Designing a minibinder against a bacterial TIGR00725 family protein

Our target is a bacterial TIGR00725 family protein, with this sequence: MTVQVAVCGPGECSDEDAAAARRVGELLAARGAVVICGGGGGVMTAVAAGARAAGGLVIGVWPGDSREGASPDLSATIVTGMGEARNAVIVRSADAVISVGGSWGTLSEVALAMRRGGIPVVALGGWRVVGAGGGDVPGVRHVATPEEAVAAALG

We start from this 72-residue minibinder: SLADDLAKFIEEQKQIYAAMMNFREDNFYVEGDLVRNKSDDTPATEADMAPFYDLVDESLRKLDAMLEKIRQ

Predicted complex (target, then binder):
């Protein structure tokens, strides 16, 4: 069964975060994983571009009523009309979750994955909350590079 | 009906996400890569985030309940 990796991140991001997301997409595609994302801009379109450049598949789970506005780099767009409720579909579909960069929206998606449990959750950069023991919150692995993120997500 | 239940589920998820965003706006800011408490500028802990995680858990519970209804 093909591994599906959800990649989350802000809809507007720095060039550095876009480059990291593009590299994550390239590496996931090279490993034969399908990328699942929200279908928008910023990190989402950067990871899609990277995966597509490496010949991979990218499925967008789009919040709107039509495909208008979705990233041009998606292999397919699932039009849900669910707004933010579609994040549950993204997380539930994933065998692993990678976030790139930080925003409150991205933090909430990471929390959904973490609290769901049972899959690797990896944060590449982004925002940190202190765990009860003084380190990172249990259930989220913080990494520094795209290569580390993909290795942690796929094992 | 199942359609009515799905519409209600979608609306409830939107309300939970709005509550998550309001909670963060009321209580936290970000400096560098670290979430911090507005009240005293200390790093936000898992305990400080408990209401946010409670909302996430509620979202997951409602998703599980909706999936169970679909299966029946």
């Amino acid at each position: 069964m093909t591994v599906q990796v959800a990649v989350c991140g802000p809809g507007e991001c720095s060039d550095e975060d876009a480059a990291a997301a593009r590299r994550v997409g390239e590496l996931l595609a090279a490993r034969g994983a399908v990328v699942i994302c929200g279908g928008g801009g910023g990190v989402m379109t950067a990871v899609a571009a990277g995966a597509r450049a490496a010949g991979g598949l990218v499925i967008g789970v789009w919040p709107g009523d039509s495909r208008e506005g979705a990233s041009p780099d998606l292999s397919a767009t699932i039009v849900t009309g669910m707004g933010e409720a579609r994040n549950a579909v993204i997380v539930r579909s994933a065998d692993a979750v990678i976030s790139v960069g930080g925003s409150w929206g991205t933090l909430s998606e990471v929390a959904l994955a973490m609290r769901r449990g049972g899959i690797p959750v990896v944060a590449l950069g982004g925002w940190r909350v202190v765990g009860a023991g003084g380190g990172d919150v249990p259930g989220v692995r913080h990494v520094a590079t795209p290569e580390e993120a993909v290795a942690a997500a796929l094992g | 009906s199942l359609a009515d239940d799905l519409a209600k589920f979608i609306e409830e998820q939107k309300q939970i996400y709005a509550a998550m965003m309001n909670f963060r706006e009321d209580n936290f800011y970000v400096e560098g890569d670290l979430v911090r408490n507005k009240s005293d500028d200390t790093p936000a802990t898992e305990a400080d985030m408990a209401p946010f995680y409670d909302l996430v858990d509620e979202s997951l519970r409602k998703l599980d309940a909706m999936l169970e209804k679909i299966r029946q």

Every structure and binding outcome here is a computational prediction, and none has been measured.

The first step is the binder swap Y53->T, which is predicted to diminish binding. The tyrosine, on the binder's second helix, lies against the target's A111, M114 and R115. With threonine there, the binder can no longer be placed reliably. Such a short side chain probably cannot span the surface that the ring covers, and the starting design remains the incumbent.

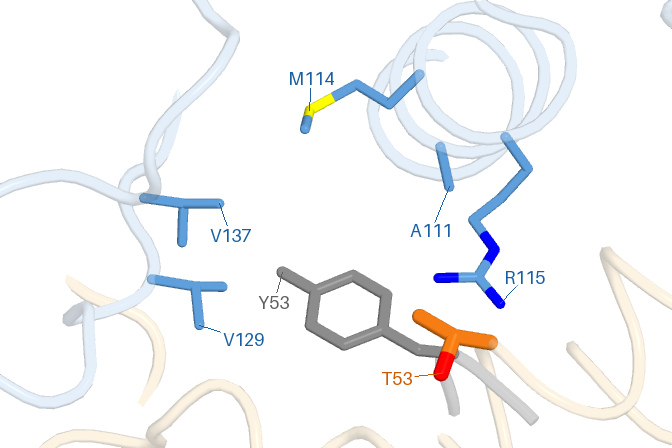
Y53->T is shown near target A111, M114 and R115, with the old side chain gray, the new one orange and target residues blue. Each close-up shows one of several predicted models, with close polar atoms joined by dashes; a bond that most other predictions lack is treated as absent in the text.

Next comes V35->Y + P43->L + F52->H + Y53->Q, and predicted affinity is lower. In the incumbent, V35 rests against target W104 and V129, P43 only grazes target V130, and F52 covers target S108 and A111. The variant's position is uncertain. Making binder positions 52 and 53 more polar may cost hydrophobic packing, but we cannot blame any single swap.

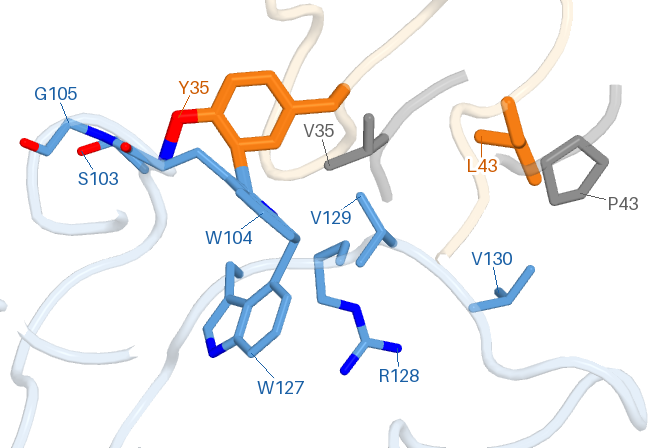
V35->Y and P43->L appear with target W104, R128, V129 and V130.

With I10->L, predicted binding is essentially unchanged. This position on the binder's first helix touches target M82 before and after. The side chains are hydrophobic isomers, and a flexible methionine can plausibly accommodate either shape. We keep isoleucine.

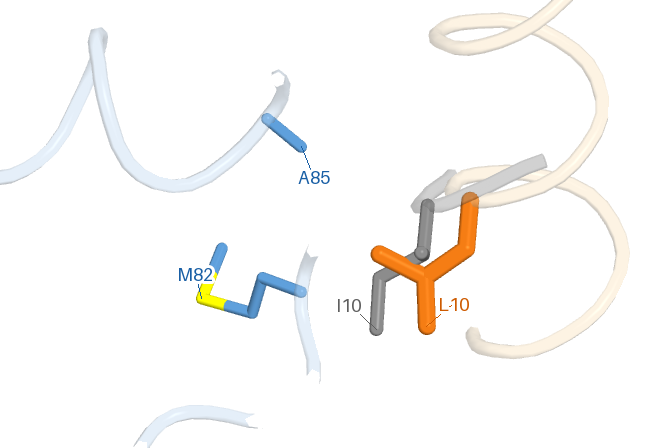
I10->L is drawn beside target M82 and A85.

The combination D33->Y + A44->I + Y53->W + V56->L is predicted to destabilize the complex severely. Binder D33 forms a salt bridge and a backbone hydrogen bond with target R128, while binder A44 pairs its backbone with target V130. Tyrosine removes the charge, and every swap adds bulk at an existing contact. Crowding is a reasonable guess, though we have no dependable structure to check it against.

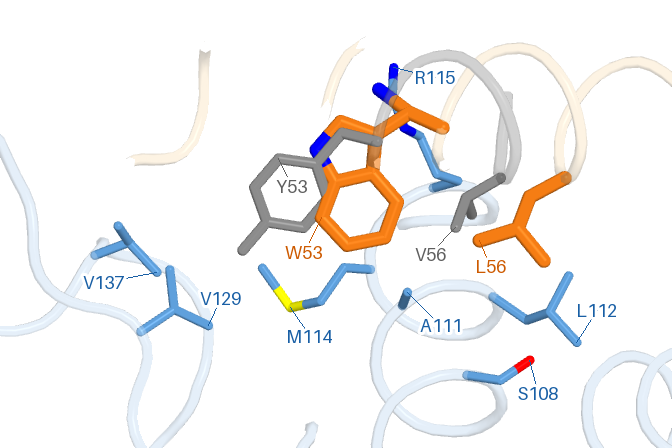
Y53->W and V56->L are shown with target A111, L112, M114 and R115.

For E46->V, predicted affinity is lower. E46, on the binder's second helix, makes a backbone hydrogen bond to target V130. Valine could in principle make the same bond, yet the variant finds no clear placement, so that contact alone does not explain the loss.

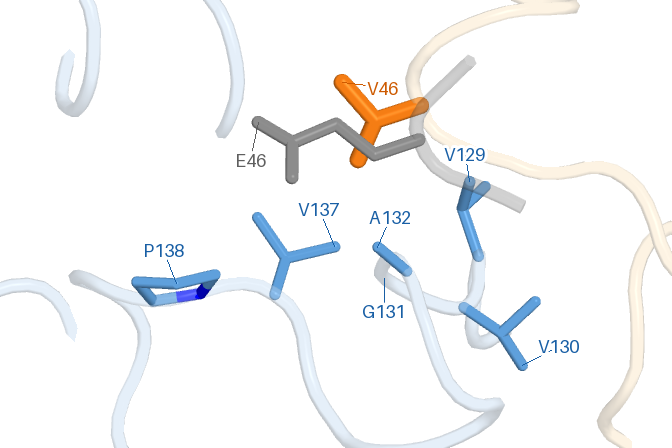
E46->V appears near target V130, G131 and V137.

We then try I10->M + A44->Y + E46->I + F52->T, which is predicted to diminish binding sharply. It alters both binder residues that pair with the backbone of target V130, and removes the ring lying on target S108 and A111. Either change could matter, but the new arrangement is unresolved and their effects cannot be separated.

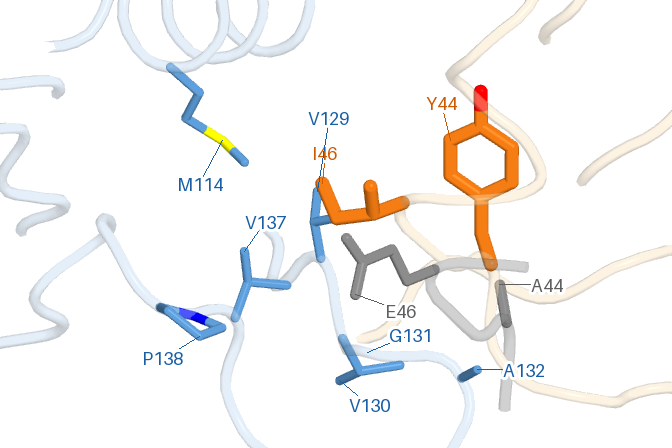
E46->I and A44->Y are drawn with target V129, V130 and V137.

The single swap V56->D is predicted to destabilize the complex. The binder's valine nestles among target A111, L112 and R115. Aspartate might seem a good partner for that arginine, but no convincing binding mode emerges. The likely difficulty is stripping water from a charge to fit it into a largely nonpolar spot.

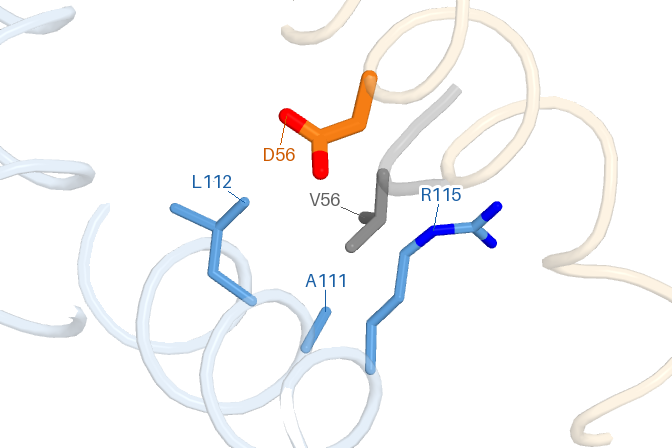
V56->D is shown among target A111, L112 and R115.

One helical turn along, L60->Q gives lower predicted affinity. The binder's leucine sits against target L112, R115 and R116, and arginines offer hydrocarbon stems as well as charged tips. Glutamine may give up that packing without finding a compensating hydrogen bond, although the model is too uncertain to show it.

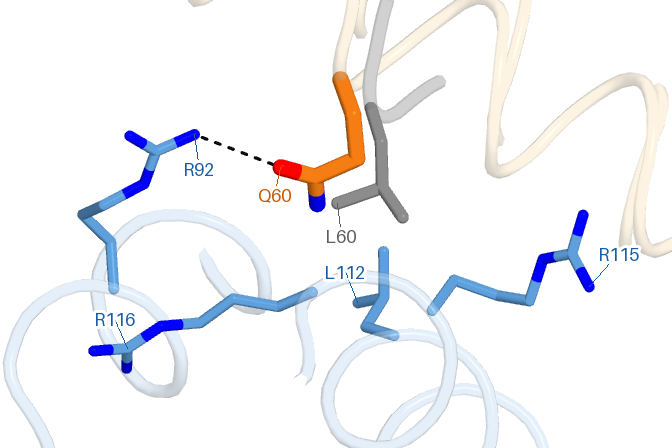
L60->Q appears with target R92, L112, R115 and R116.

On the binder's second strand, L34->E leaves predicted affinity about where it was. Leucine leans on target R128, whereas glutamate only brushes it and forms no salt bridge despite the opposite charge. Binder Q13 also loses touch with target A85. The starting design is still the incumbent.

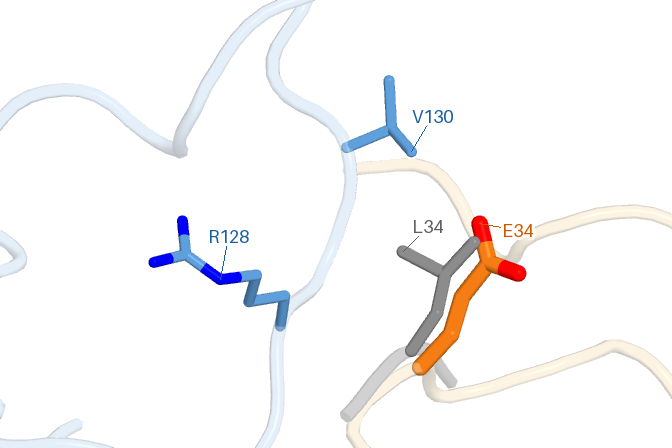
L34->E is drawn next to target R128 and V130.

Now take F52->W, which is predicted to boost binding greatly. Phenylalanine contacts target S108 and A111; tryptophan keeps S108 and reaches target W104 in place of A111. Elsewhere, binder M20 meets target S108, and binder R71 comes close to the like-charged target R92. The larger ring probably fills the space beside the target's own tryptophan more fully. This design becomes the incumbent.

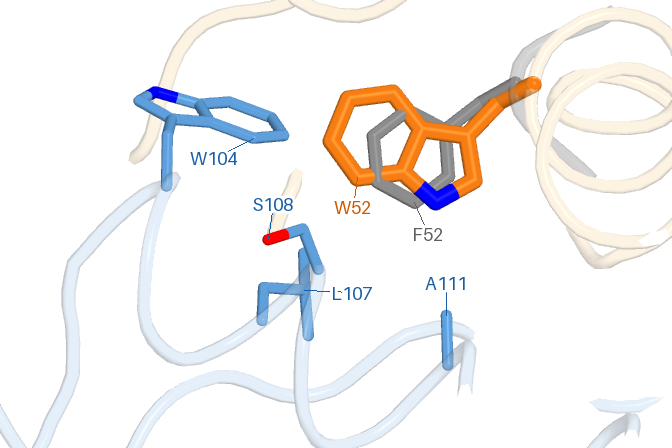
F52->W is shown with target W104, L107, S108 and A111.

On that background, D33->E + V35->L + D57->E + L63->I makes predicted affinity much lower. Binder D33 and V35 hydrogen-bond to the backbone of target R128, binder D57 forms a salt bridge with target R115, and binder L63 touches target R92. Each swap preserves chemical class, yet together they leave the binder without a well-defined position. Length and branching apparently matter somewhere in this set.

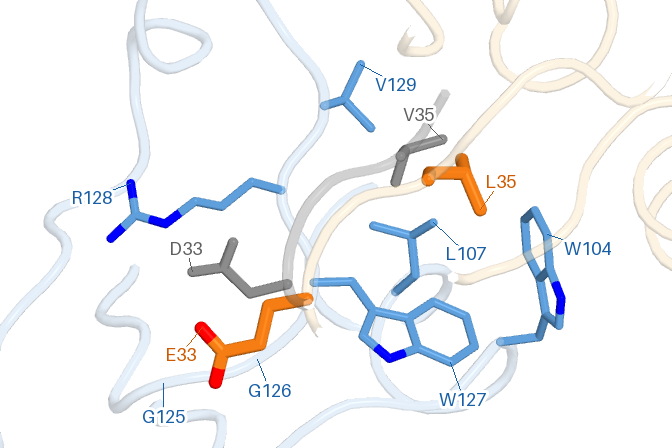
V35->L and D33->E appear near target W104, W127, R128 and V129.

The swap L60->I makes little difference to predicted binding. Isoleucine stays against target R115 and R116 but loses target L112, while binder W52 shifts from target W104 toward L107 and A111. A similarly sized hydrophobic group seems adequate here, and the incumbent stands.

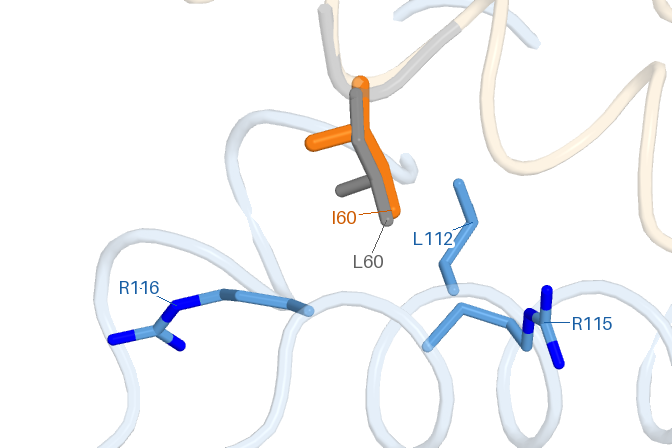
L60->I is drawn beside target L112, R115 and R116.

After R24->L, the modelled complex is about as stable as before. Both side chains reach from the binder's first helix to target W104, suggesting that this contact depends more on hydrocarbon than on charge. Nearby contacts reshuffle, with binder E25 gaining that target tryptophan and binder W52 losing it. We retain arginine.

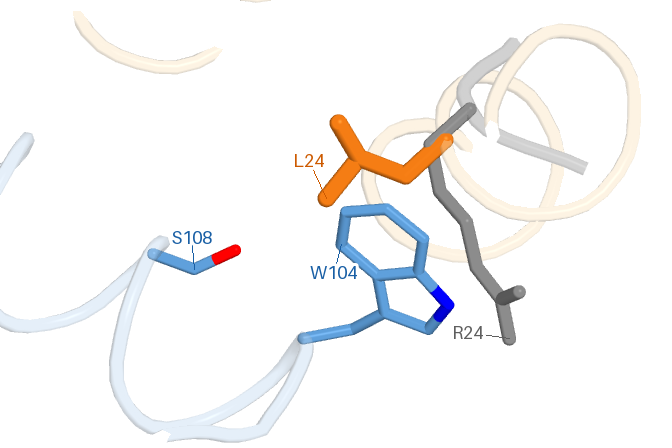
R24->L is shown near target W104 and S108.

The step M49->I + W52->M + V56->E + R71->D is predicted to destabilize the complex markedly. Reversing the charge of binder R71 could relieve repulsion from target R92. But the step also reshapes the contact with target V129, removes the binder's tryptophan and again puts an acid at position 56. Those costs plausibly dominate, though no trustworthy geometry is available to apportion them.

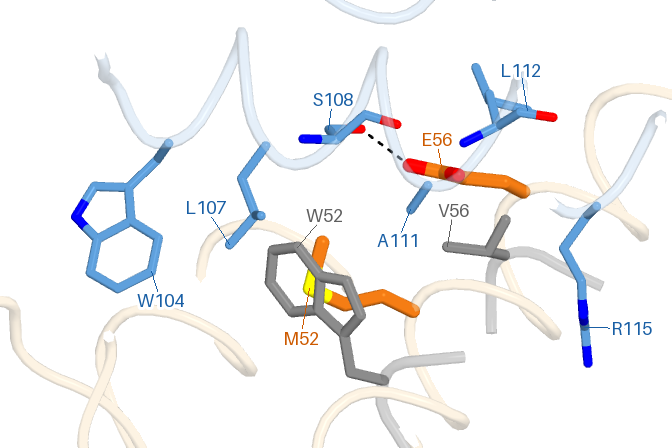
V56->E and W52->M appear with target W104, S108, L112 and R115.

Back on the second strand, L34->K is predicted to diminish binding. Lysine hardly reaches target R128, and binder M21 and W52 lose target W104 while binder M49 gains it. Glutamate also gave up most of the R128 contact and was tolerated in the earlier background, so placing a positive charge beside that arginine may be the problem.

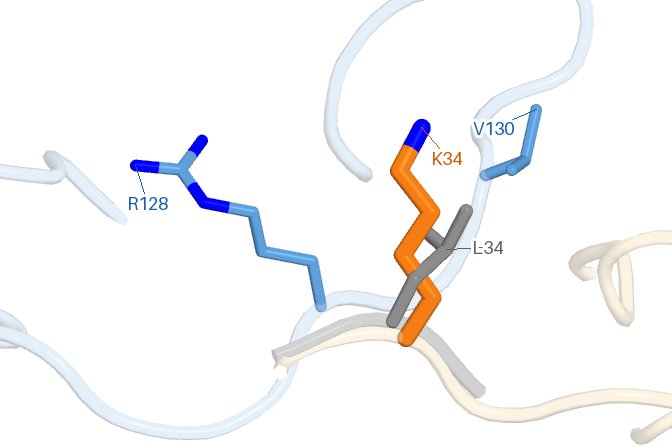
L34->K is drawn with target R128 and V130.

With Y53->A, predicted affinity is far lower. Alanine still touches target R115 but loses target A111 and M114, and binder M20 and M21 slip away from target S108 and W104. Taken with the threonine result, this suggests that the patch needs a large side chain to cover it.

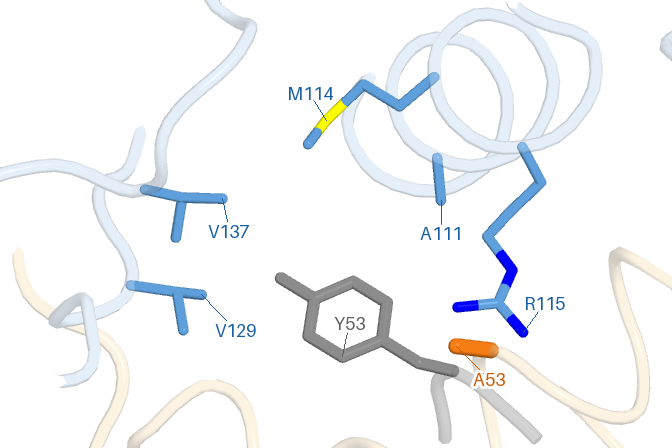
Y53->A is shown against target A111, M114 and R115.

We turn to L60->N, which is predicted to stabilize the complex. Asparagine gives up leucine's packing against target L112 and R115, keeps target R116, and hydrogen-bonds to the backbone of L112. Binder W52 now spans target L107 and A111 while holding W104, and binder L63 gains target A88.

Why does asparagine help when glutamine did not? Being one carbon shorter may put its amide at a suitable distance from that backbone. However, glutamine was tried before W52 arrived, so the comparison is imperfect. We carry N60 forward in the new incumbent.

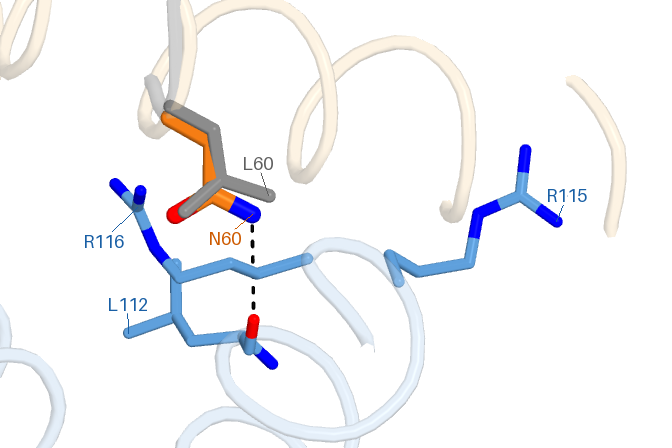
L60->N appears beside target L112, R115 and R116.

For Q13->M + Y17->W + E25->R + F28->Y, predicted affinity is higher. On the binder's first helix, Y17 simply rested on target E84; W17 hydrogen-bonds to it and also spreads over target A85, N87 and S108. Binder position 13 trades target A85 for M82, which binder F9 and K14 now touch too, and K14 hydrogen-bonds to the backbone of target G81.

Binder Y28 keeps the contact that phenylalanine had with target W104, position 25 has no lasting contact either way, and binder M20 and M21 lose theirs. A better-seated first helix is a plausible explanation, but no swap is tested alone. All four are kept.

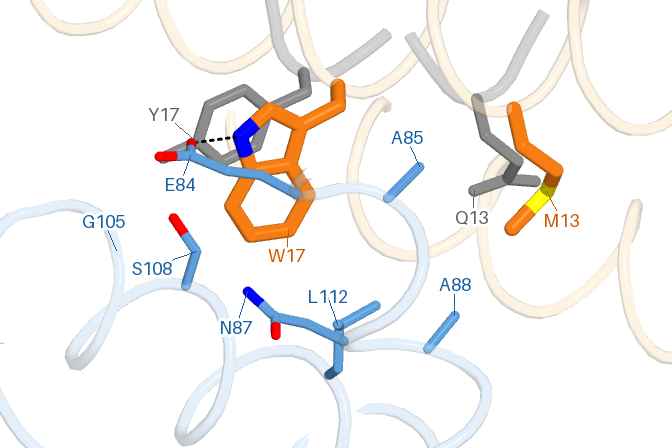
Y17->W and Q13->M are drawn with target E84, A85, N87 and S108.

That gives us the best design overall, carrying Q13->M + Y17->W + E25->R + F28->Y + F52->W + L60->N. Its interface is modelled with confidence, and its predicted affinity is far higher than that of the starting design.

Here is its sequence: SLADDLAKFIEEMKQIWAAMMNFRRDNYYVEGDLVRNKSDDTPATEADMAPWYDLVDESNRKLDAMLEKIRQ

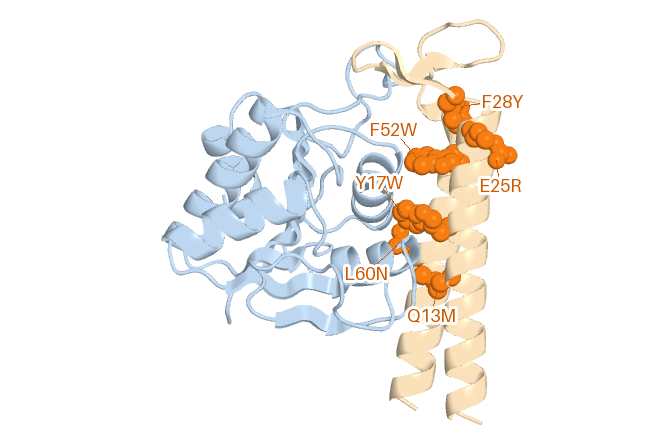
The whole final complex is shown with the target pale blue, the binder pale orange and the side chains that differ from the start as orange spheres.

So what does this target want? The predictions favor large aromatic residues on the binder's second helix: tryptophan at 52, the clearest single gain, against target W104, L107, S108 and A111, and tyrosine at 53 over target A111, M114 and R115. Beside them they favor a compact hydrophobic residue at 56 and a short amide at 60 that can reach the backbone of target L112. In the best model, binder D57 and D64 supply acids for target R115, R92 and R116.

Around that core, the favored design keeps backbone hydrogen bonds from binder positions 33 and 35 to target R128, and from 44 and 46 to target V130. Its first helix offers hydrophobic side chains to target M82 and a tryptophan at 17 to target E84, although the changes there are supported only as a group.

The predictions argue against shrinking binder position 53, putting an acid at 56, or using lysine at 34 or valine at 46. They also caution against changing several fitted contacts at once, even when each swap looks conservative.